Interviewer: What surface does this nanobody cover on its target, a phage tail protein?

Designer: In the models, it lies across a patch of helices, a short strand and neighbouring loops. Every structure and outcome here is computed, and none comes from a binding measurement.

Interviewer: The target sequence is: MKLRDKILNVQDIRAEKLEVPEWGVEVLVKALKGSQRAELLQNNINAKTGEMNLKTLYTELVIASTCDPETQEPVFASSDRDTLAEKSGAVLERIAQLAMRLSGLTQNAVDGMAKN

The starting nanobody is: QVQLVESGGGVVQAGGSLRLSCAASGSTISILMWAWYRQAPGNVRRLVAAISSGTGVTNYEDSVRGRFTISRDNAENTVSLQMNSLKPEDTAIYYCNVFLLNLAREVFKLSWGQGTQVTVSS

Co-folded model of the target and the binder:
Amino acid sequence: MKLRDKILNVQDIRAEKLEVPEWGVEVLVKALKGSQRAELLQNNINAKTGEMNLKTLYTELVIASTCDPETQEPVFASSDRDTLAEKSGAVLERIAQLAMRLSGLTQNAVDGMAKN
Amino acid sequence: QVQLVESGGGVVQAGGSLRLSCAASGSTISILMWAWYRQAPGNVRRLVAAISSGTGVTNYEDSVRGRFTISRDNAENTVSLQMNSLKPEDTAIYYCNVFLLNLAREVFKLSWGQGTQVTVSS
């Protein structure tokens, strides 16, 4: 097996199981692939302001990252967006924040540079 | 409100090097991802390189892989792009881009710098 084929066949996506008692389930939360991050941001940003509200991003992250822990298959599709948006904000946030952490995204404050 | 200031552009001969830098300032914000994009005349703006603020995981366009290196300094709130082995095809306006969270306004935002010209002469 050539090195190229070995690399392409290995799964390098971080994942973590998460209990969701509010839904009575356990899910597998996977890091977003690079293509998923770019597409998610591009498709959901307001073109005039460059902004997206937290609820919208959290819902999209849940759809993109939530998998069945036994099959590792995605649980949700884009068609579930409106239904998911009506679920508990706290649950969506908890899943979405785990997805962001696994994807290597963290929050940094710029307080010292601007607000002193 | 976030302000991005790029620096380091200029004119260089093919085979040369340049280092771009971008500094972020503004109200309370959290930067989640830095990126550099470039736009050649008559073309759309295209991703060159990106780096996640937290883990430092990078992504590069194929044409620059091995020649360009993106890095960030979370303490200084800056991103840099080291560009080596420059080719005339790298001539473009380079834009700093950030994906950020503004907790006070409860929004995520993509924000852009004004751009810095890189010209590679043959």
């Amino acid at each position: 097996m050539k090195l190229r084929d070995k690399i392409l066949n290995v799964q390098d996506i971080r994942a973590e199981k998460l209990e969701v008692p509010e839904w009575g389930v356990e899910v597998l939360v996977k890091a977003l692939k690079g293509s998923q991050r770019a597409e998610l941001l591009q498709n959901n940003i307001n073109a005039k302001t460059g902004e997206m509200n937290l609820k919208t991003l959290y819902t999209e992250l849940v759809i993109a990252s939530t998998c069945d822990p036994e099959t590792q298959e995605p649980v949700f599709a884009s068609s579930d967006r409106d239904t998911l948006a009506e679920k508990s904000g706290a649950v969506l946030e908890r899943i979405a924040q785990l997805a962001m952490r696994l994807s290597g995204l963290t929050q940094n404050a710029v307080d010292g540079m601007a607000k002193n | 409100q976030v302000q991005l200031v790029e620096s380091g552009g200029g004119v260089v001969q093919a085979g040369g090097s340049l280092r771009l830098s971008c500094a972020a300032s503004g109200s309370t914000i959290s930067i989640l991802m830095w990126a550099w994009y470039r736009q050649a005349p008559g073309n759309v703006r295209r991703l060159v390189a990106a780096i996640s603020s937290g883990t430092g995981v990078t992504n590069y366009e194929d044409s620059v892989r091995g020649r360009f290196t993106i890095s960030r300094d979370n303490a200084e709130n800056t991103v840099s792009l080291q560009m080596n082995s420059l080719k005339p095809e790298d001539t473009a306006i380079y834009y700093c881009n950030v994906f950020l969270l503004n907790l006070a306004r409860e929004v995520f935002k993509l924000s852009w710098g004004q751009g810095t010209q890189v010209t590679v002469s043959s």

Both are numbered sequentially, without an antibody scheme. What does the binder variant T28→G/S52→E/R105→N/L110→M do?

Designer: Predicted affinity falls. The changes span all three binding loops, but neither this variant nor the start docks convincingly, so contacts cannot explain the drop. The start remains the running best.

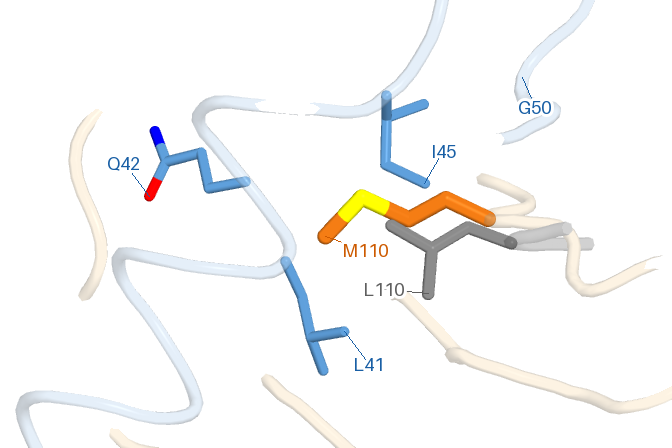
Binder L110→M near target L41, Q42, I45 and G50, with the old side chain gray, the new one orange and target residues blue. The close-ups each come from a single predicted structure, whose polar contacts are dashed; only those that persist from model to model count as bonds in the text.

Interviewer: How about S30→R/T55→D/F99→D?

Designer: It is predicted to be deleterious. Each loop gains a charge, and CDR3 gives up an aromatic ring. The binder's placement is still uncertain, leaving no contacts to interpret.

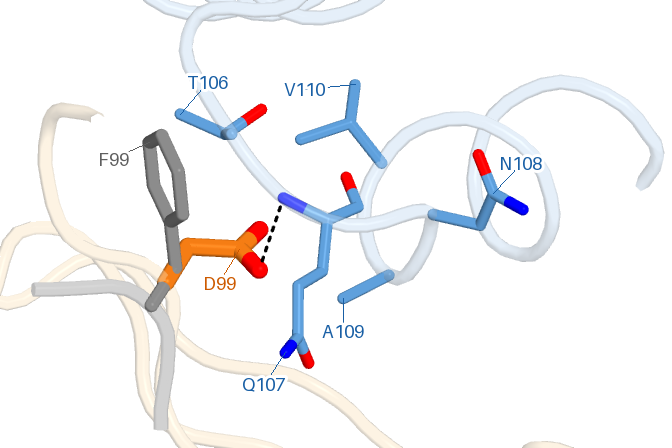
Binder F99→D near target T106, Q107 and N108, with the old binder superimposed on the new pose.

Interviewer: And S30→R/T55→D/L100→I?

Designer: Predicted affinity rises sharply, making this the running best. A well-defined pose appears, in which binder D55, in CDR2, forms a salt bridge with target R37 and rests against target G104. Binder R30 only grazes target Q107, and binder I100 makes no lasting contact. The charge pairing plausibly helps, but the previous variant also has R30 and D55, so those alone do not guarantee a gain.

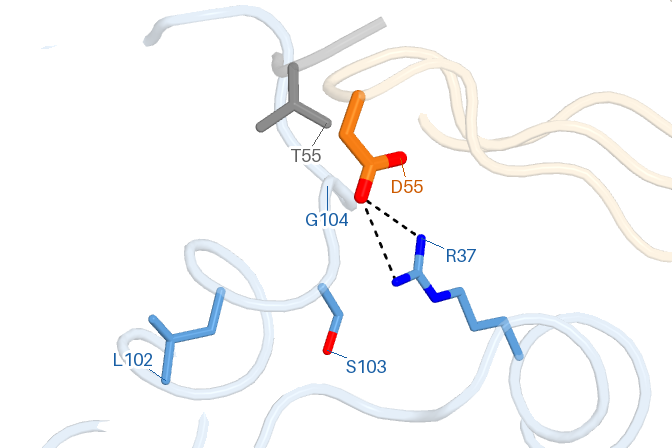
Binder T55→D with target R37, L102, S103 and G104.

Interviewer: What comes of V57→A/F108→L/L110→R on that background?

Designer: The set is predicted to be beneficial and becomes the running best. In CDR3, binder L108 keeps the phenylalanine's backbone hydrogen bond with target M52 and its contact with L57, and adds packing against L41 and M52. Binder R110, like the leucine, lies on target I45 and bonds to the G50 backbone, probably using its long aliphatic stem for the packing. Binder A57 largely withdraws from target R37, while binder D55 gains a backbone bond with target G104. Better overall seating may explain the gain, though no change is isolated.

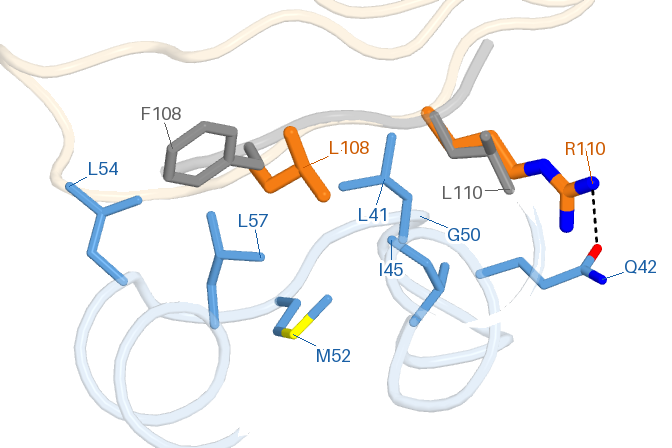
Binder F108→L/L110→R with target L41, I45, G50, M52 and L57.

Interviewer: What about G54→S/L101→K/L108→F?

Designer: Predicted affinity falls steeply, and the pose becomes unreliable. In the running best, binder G54 bonds to the target's G104 backbone, and binder L101 leans on target L54. Serine may restrict the CDR2 turn, and lysine brings charge to a nonpolar contact. Phenylalanine at 108 has already worked in a docked design, so it is a weaker suspect.

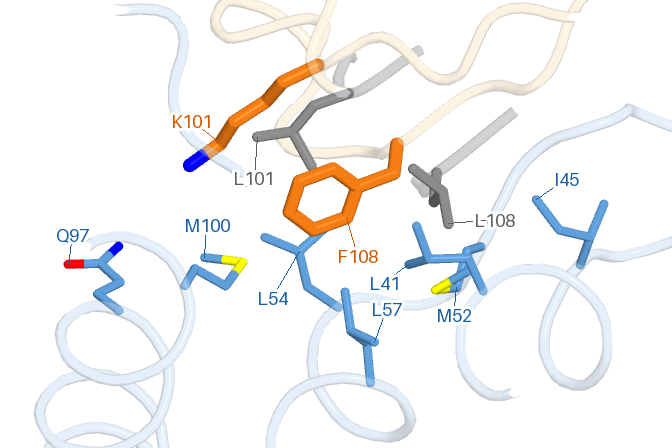
Binder L108→F/L101→K with target L41, M52, L54 and L57.

Interviewer: How does A57→D/L108→V/K109→N fare?

Designer: It is predicted to be strongly deleterious, with no dependable placement. Valine may be too short for the target's L41, M52 and L57, which binder L108 reaches. Binder K109 lies against target E51 and bonds to the T49 backbone, and asparagine lacks its reach and positive charge. The role of aspartate at binder 57 is unclear.

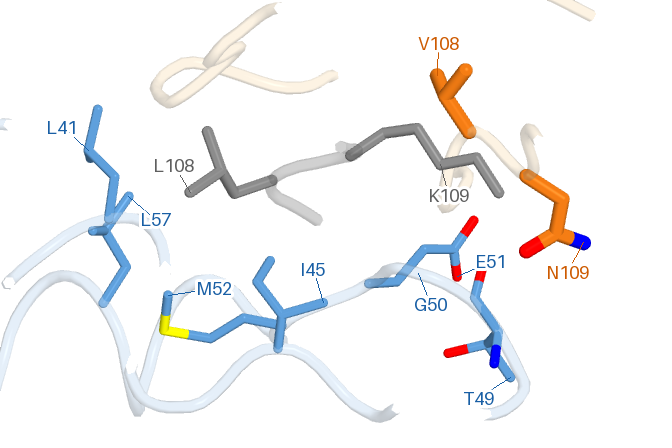
Binder L108→V/K109→N, overlaid on the earlier pose, with target L41, T49, E51, M52 and L57.

Interviewer: Take S52→D/S53→D/E106→N/R110→K.

Designer: Predicted affinity falls a long way. Binder D52 turns a hydrogen bond with target R37 into a salt bridge, but the pose shifts. Binder G54 loses its bond with target G104, binder M33 leaves target R37, and binder K110 no longer covers target I45. Binder D53 remains peripheral, and N106 keeps the backbone bond with target L54. The new charge pair apparently cannot repay the disturbed fit.

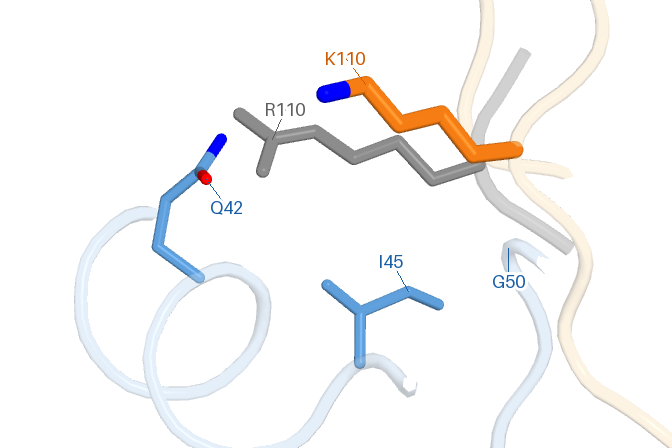
Binder R110→K with target Q42, I45 and G50.

Interviewer: What happens with L32→M/M33→E/L108→F/R110→E?

Designer: There is a large fall in predicted affinity, and the model cannot settle on a pose. In the running best's CDR1, L32 touches target L41 and L105, and M33 touches target R37, A38 and L41. Glutamates at binder 33 and 110 would put negative charge against target L41 and I45, which may be costly.

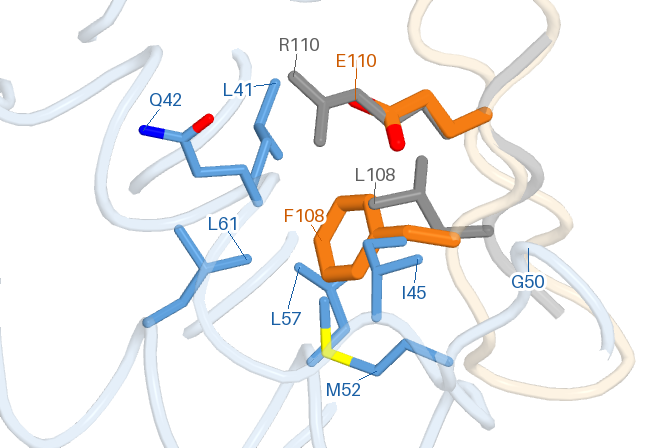
Binder L108→F/R110→E, overlaid on the earlier pose, with target L41, I45, G50 and M52.

Interviewer: And S53→G/L101→Y/R105→L?

Designer: That is predicted to be highly deleterious. Binder Y101 extends the leucine's contact with target L54 to L57 and M100, and hydrogen-bonds to target Y58. However, binder position 105 loses its salt bridge with target E51, and binder F99 leaves target Q42. Binder 53 stays marginal. The lost charge pair may outweigh the extra packing.

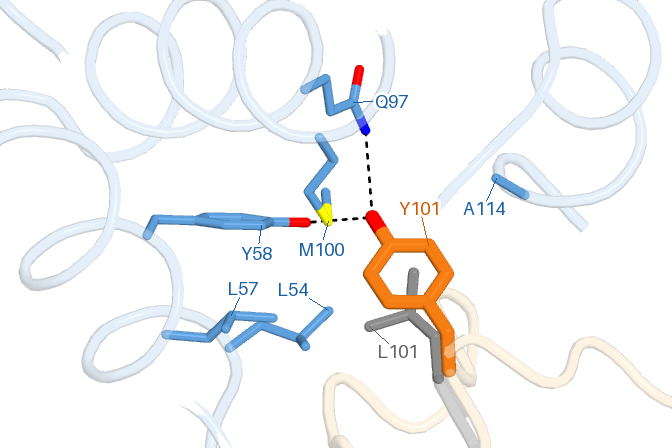
Binder L101→Y with target L54, L57, Y58 and M100.

Interviewer: What is predicted for M33→R/K109→L/R110→N?

Designer: Affinity falls heavily in the prediction, and no trustworthy pose remains. Arginine at binder 33 could repel target R37, where methionine packs. Leucine at binder 109 cannot offer lysine's side-chain hydrogen bond, and asparagine at 110 has little stem to lay on target I45.

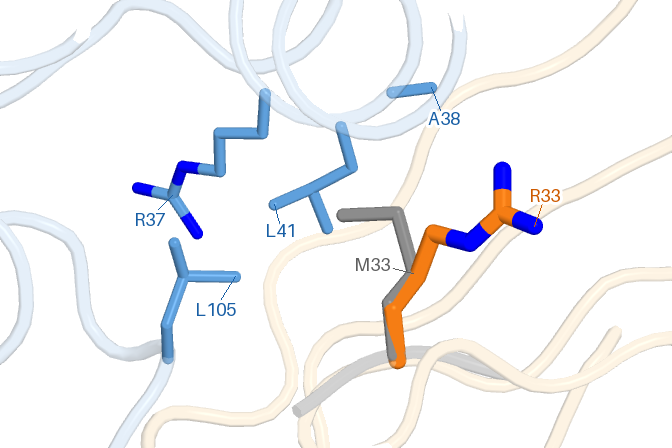
Binder M33→R, overlaid on the earlier pose, with target R37, A38, L41 and L105.

Interviewer: Consider L32→T/S52→W/R110→Y.

Designer: It is predicted to be very deleterious, and the docking is uncertain. Threonine offers target L41 and L105 less nonpolar surface than binder L32 does. Tryptophan may crowd the spot where binder S52 hydrogen-bonds to target R37. Tyrosine's effect at binder 110 cannot be separated from these.

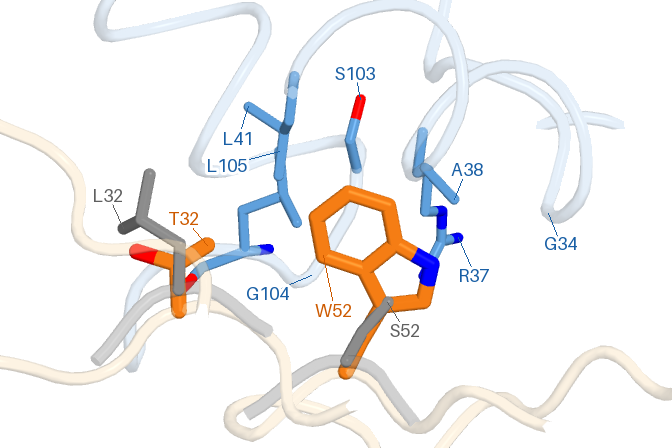
Binder S52→W/L32→T, overlaid on the earlier pose, with target R37, L41, G104 and L105.

Interviewer: How about L32→H/F99→L/R105→A/R110→I?

Designer: Predicted affinity falls sharply, without a credible pose. Alanine cannot keep binder R105's salt bridge with target E51, and histidine makes binder 32 more polar. The other changes alter side chains touching target I45. Any of these could contribute.

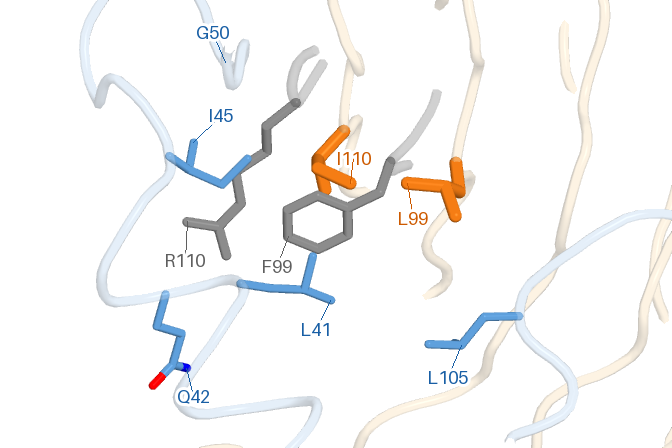
Binder R110→I/F99→L with target L41, Q42, I45 and G50.

Interviewer: And L32→N/G54→S/E106→F?

Designer: This is predicted to be strongly deleterious, and the placement is unresolved. Asparagine seems a poor partner for the target leucines around binder 32, and binder 54 again loses glycine's flexibility. Binder E106 bonds to target L54 through its backbone, which phenylalanine could in principle preserve.

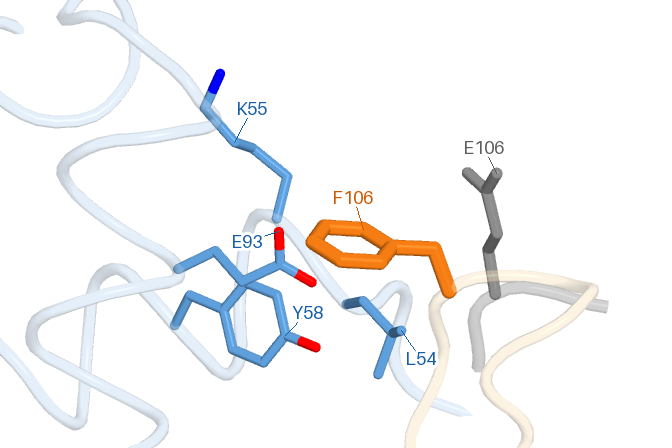
Binder E106→F, overlaid on the earlier pose, with target L54, K55 and Y58.

Interviewer: What does S53→H/G54→H/R110→Y give?

Designer: A steep fall in predicted affinity, although the binder still docks. Binder Y110 keeps the arginine's contacts with target I45 and G50, and binder H53 remains marginal. Binder H54 touches target T106 and Q107 but forfeits the G104 backbone bond, and binder L32 leaves target L41. Together with the serine variants, this suggests that the turn favors glycine.

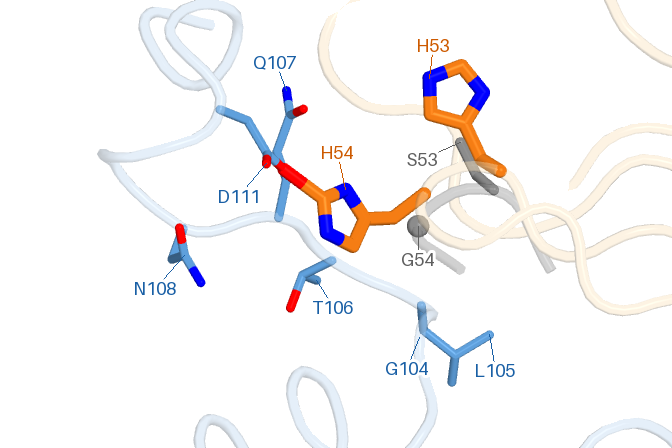
Binder G54→H/S53→H with target G104, L105, T106 and Q107.

Interviewer: What about L32→F/L103→M/E106→Y?

Designer: Predicted affinity falls. Binder F32 keeps target L105 and trades L41 for L57 and M100, while binder L108 loses target L57, so the ring may intrude on its neighbour. Binder M103 sits more firmly on target L54, and binder Y106 preserves the backbone bond there, but these do not bring a net gain.

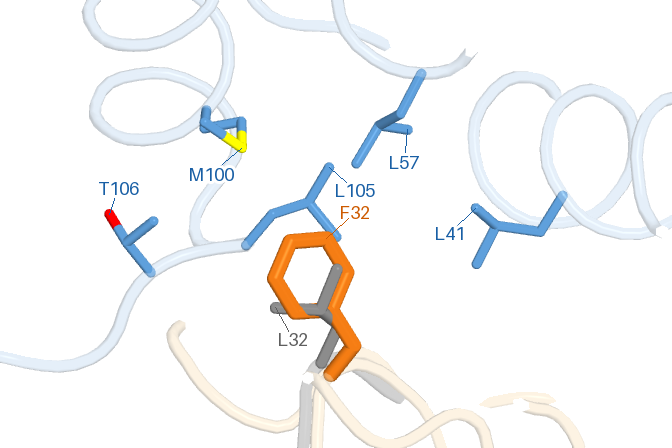
Binder L32→F with target L41, L57, M100 and L105.

Interviewer: How does T28→N/F99→D/N102→I/L108→F turn out?

Designer: It is predicted to be beneficial and becomes the running best. Binder F108 retains the leucine's contacts and also reaches target I45. Binder D99 gives up the phenylalanine's packing on target L41, Q42 and I45, only brushing L41, and binder L32 moves from target L41 to M100. Binder 28 and 102 make no stable contact before or after. Removing one ring may make room for the other, but that is an inference: F99→D and L108→F each appear in losing variants too.

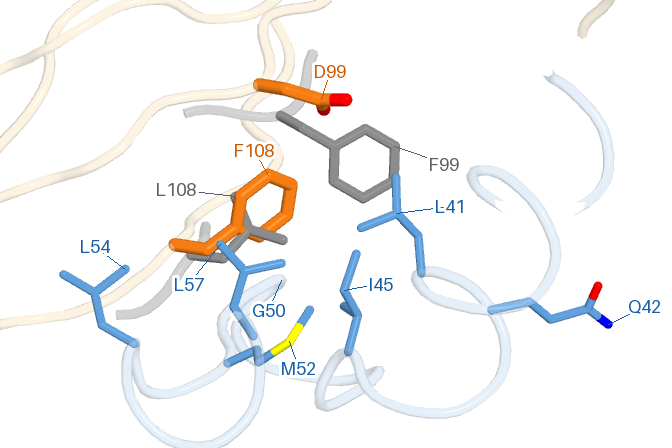
Binder L108→F/F99→D with target L41, I45, M52 and L57.

Interviewer: From there, what about D55→Q/E106→I/F108→T/R110→F?

Designer: Predicted affinity falls greatly, and the pose is no longer well defined. In the running best, binder D55 now pairs with target R14, a salt bridge glutamine cannot make. Threonine is probably too small and polar to replace binder F108. The changes at binder 106 and 110 affect residues with backbone bonds to the target, but their share is unknown.

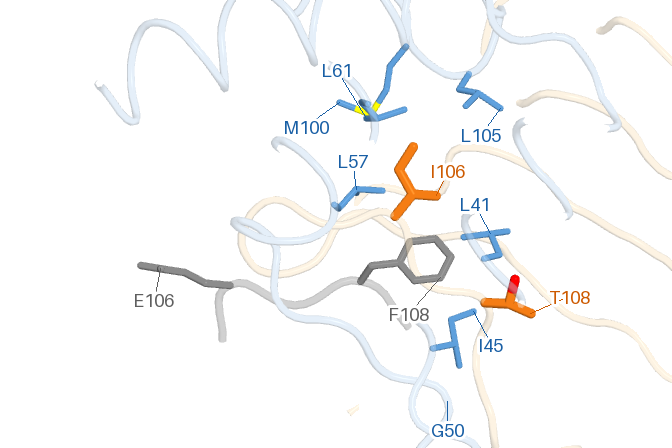
Binder F108→T/E106→I, overlaid on the earlier pose, with target L41, I45 and L57.

Interviewer: And D55→S/L101→V/F108→Y?

Designer: It is predicted to be highly deleterious. Binder S55 loses both target R14 and G104, and binder Y108 no longer reaches target I45. Binder V101 packs against target L54, but the pose shifts, pulling binder L32 off target M100 and L105. Binder D99 pairs with target R37, yet binder R110 also approaches that like charge. Losing the CDR2 anchor may be what lets the binder slide.

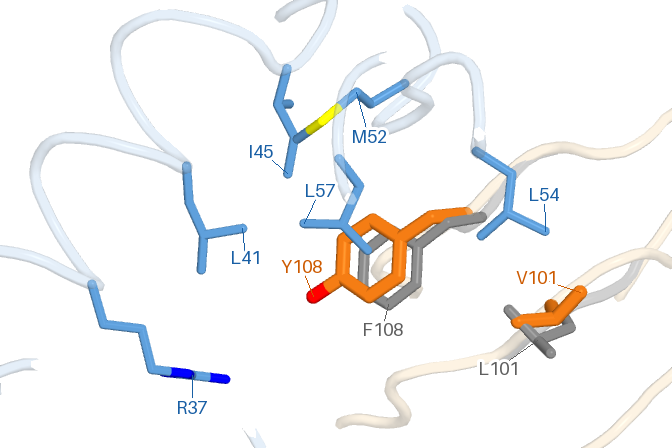
Binder F108→Y/L101→V with target L41, I45, M52 and L54, with the old binder superimposed on the new pose.

Interviewer: Which design is best overall?

Designer: The one carrying T28→N/S30→R/T55→D/V57→A/F99→D/L100→I/N102→I/L110→R, with binder 108 back at phenylalanine. Its modelled interface is confident, and its predicted affinity is far above the start's.

Its sequence is: QVQLVESGGGVVQAGGSLRLSCAASGSNIRILMWAWYRQAPGNVRRLVAAISSGDGATNYEDSVRGRFTISRDNAENTVSLQMNSLKPEDTAIYYCNVDILILAREVFKRSWGQGTQVTVSS

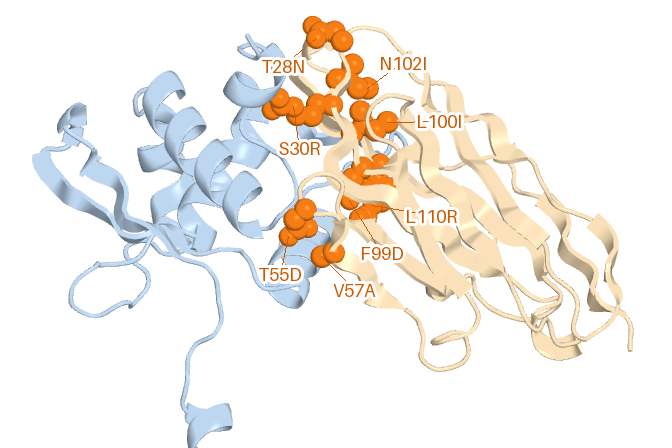
The whole final complex, with the target pale blue, the binder pale orange and side chains that differ from the start as orange spheres.

Interviewer: So what does this target want from a binder?

Designer: The predictions favor phenylalanine or leucine at binder 108, against the target's nonpolar patch of L41, I45, M52 and L57. Around it, binder 106, 108 and 110 make backbone bonds with target L54, M52 and G50. Binder 110 suits a long side chain that covers target I45, with arginine in the best design, and positive residues at binder 105 and 109 pair with target E51.

In CDR1, they favor leucine at 32 and methionine at 33, covering target M100, L105 and R37. In CDR2, they favor G54 and D55, which bond to the target's G104 backbone while the aspartate meets a target arginine.

They disfavor small or polar residues at binder 32 and 108, charge at 33, bulk at 52 or 54, and removal of the charges at 55, 105 and 109. Since every variant combines changes, these preferences are inferred, and a new contact is no assurance of higher predicted affinity when existing ones are lost.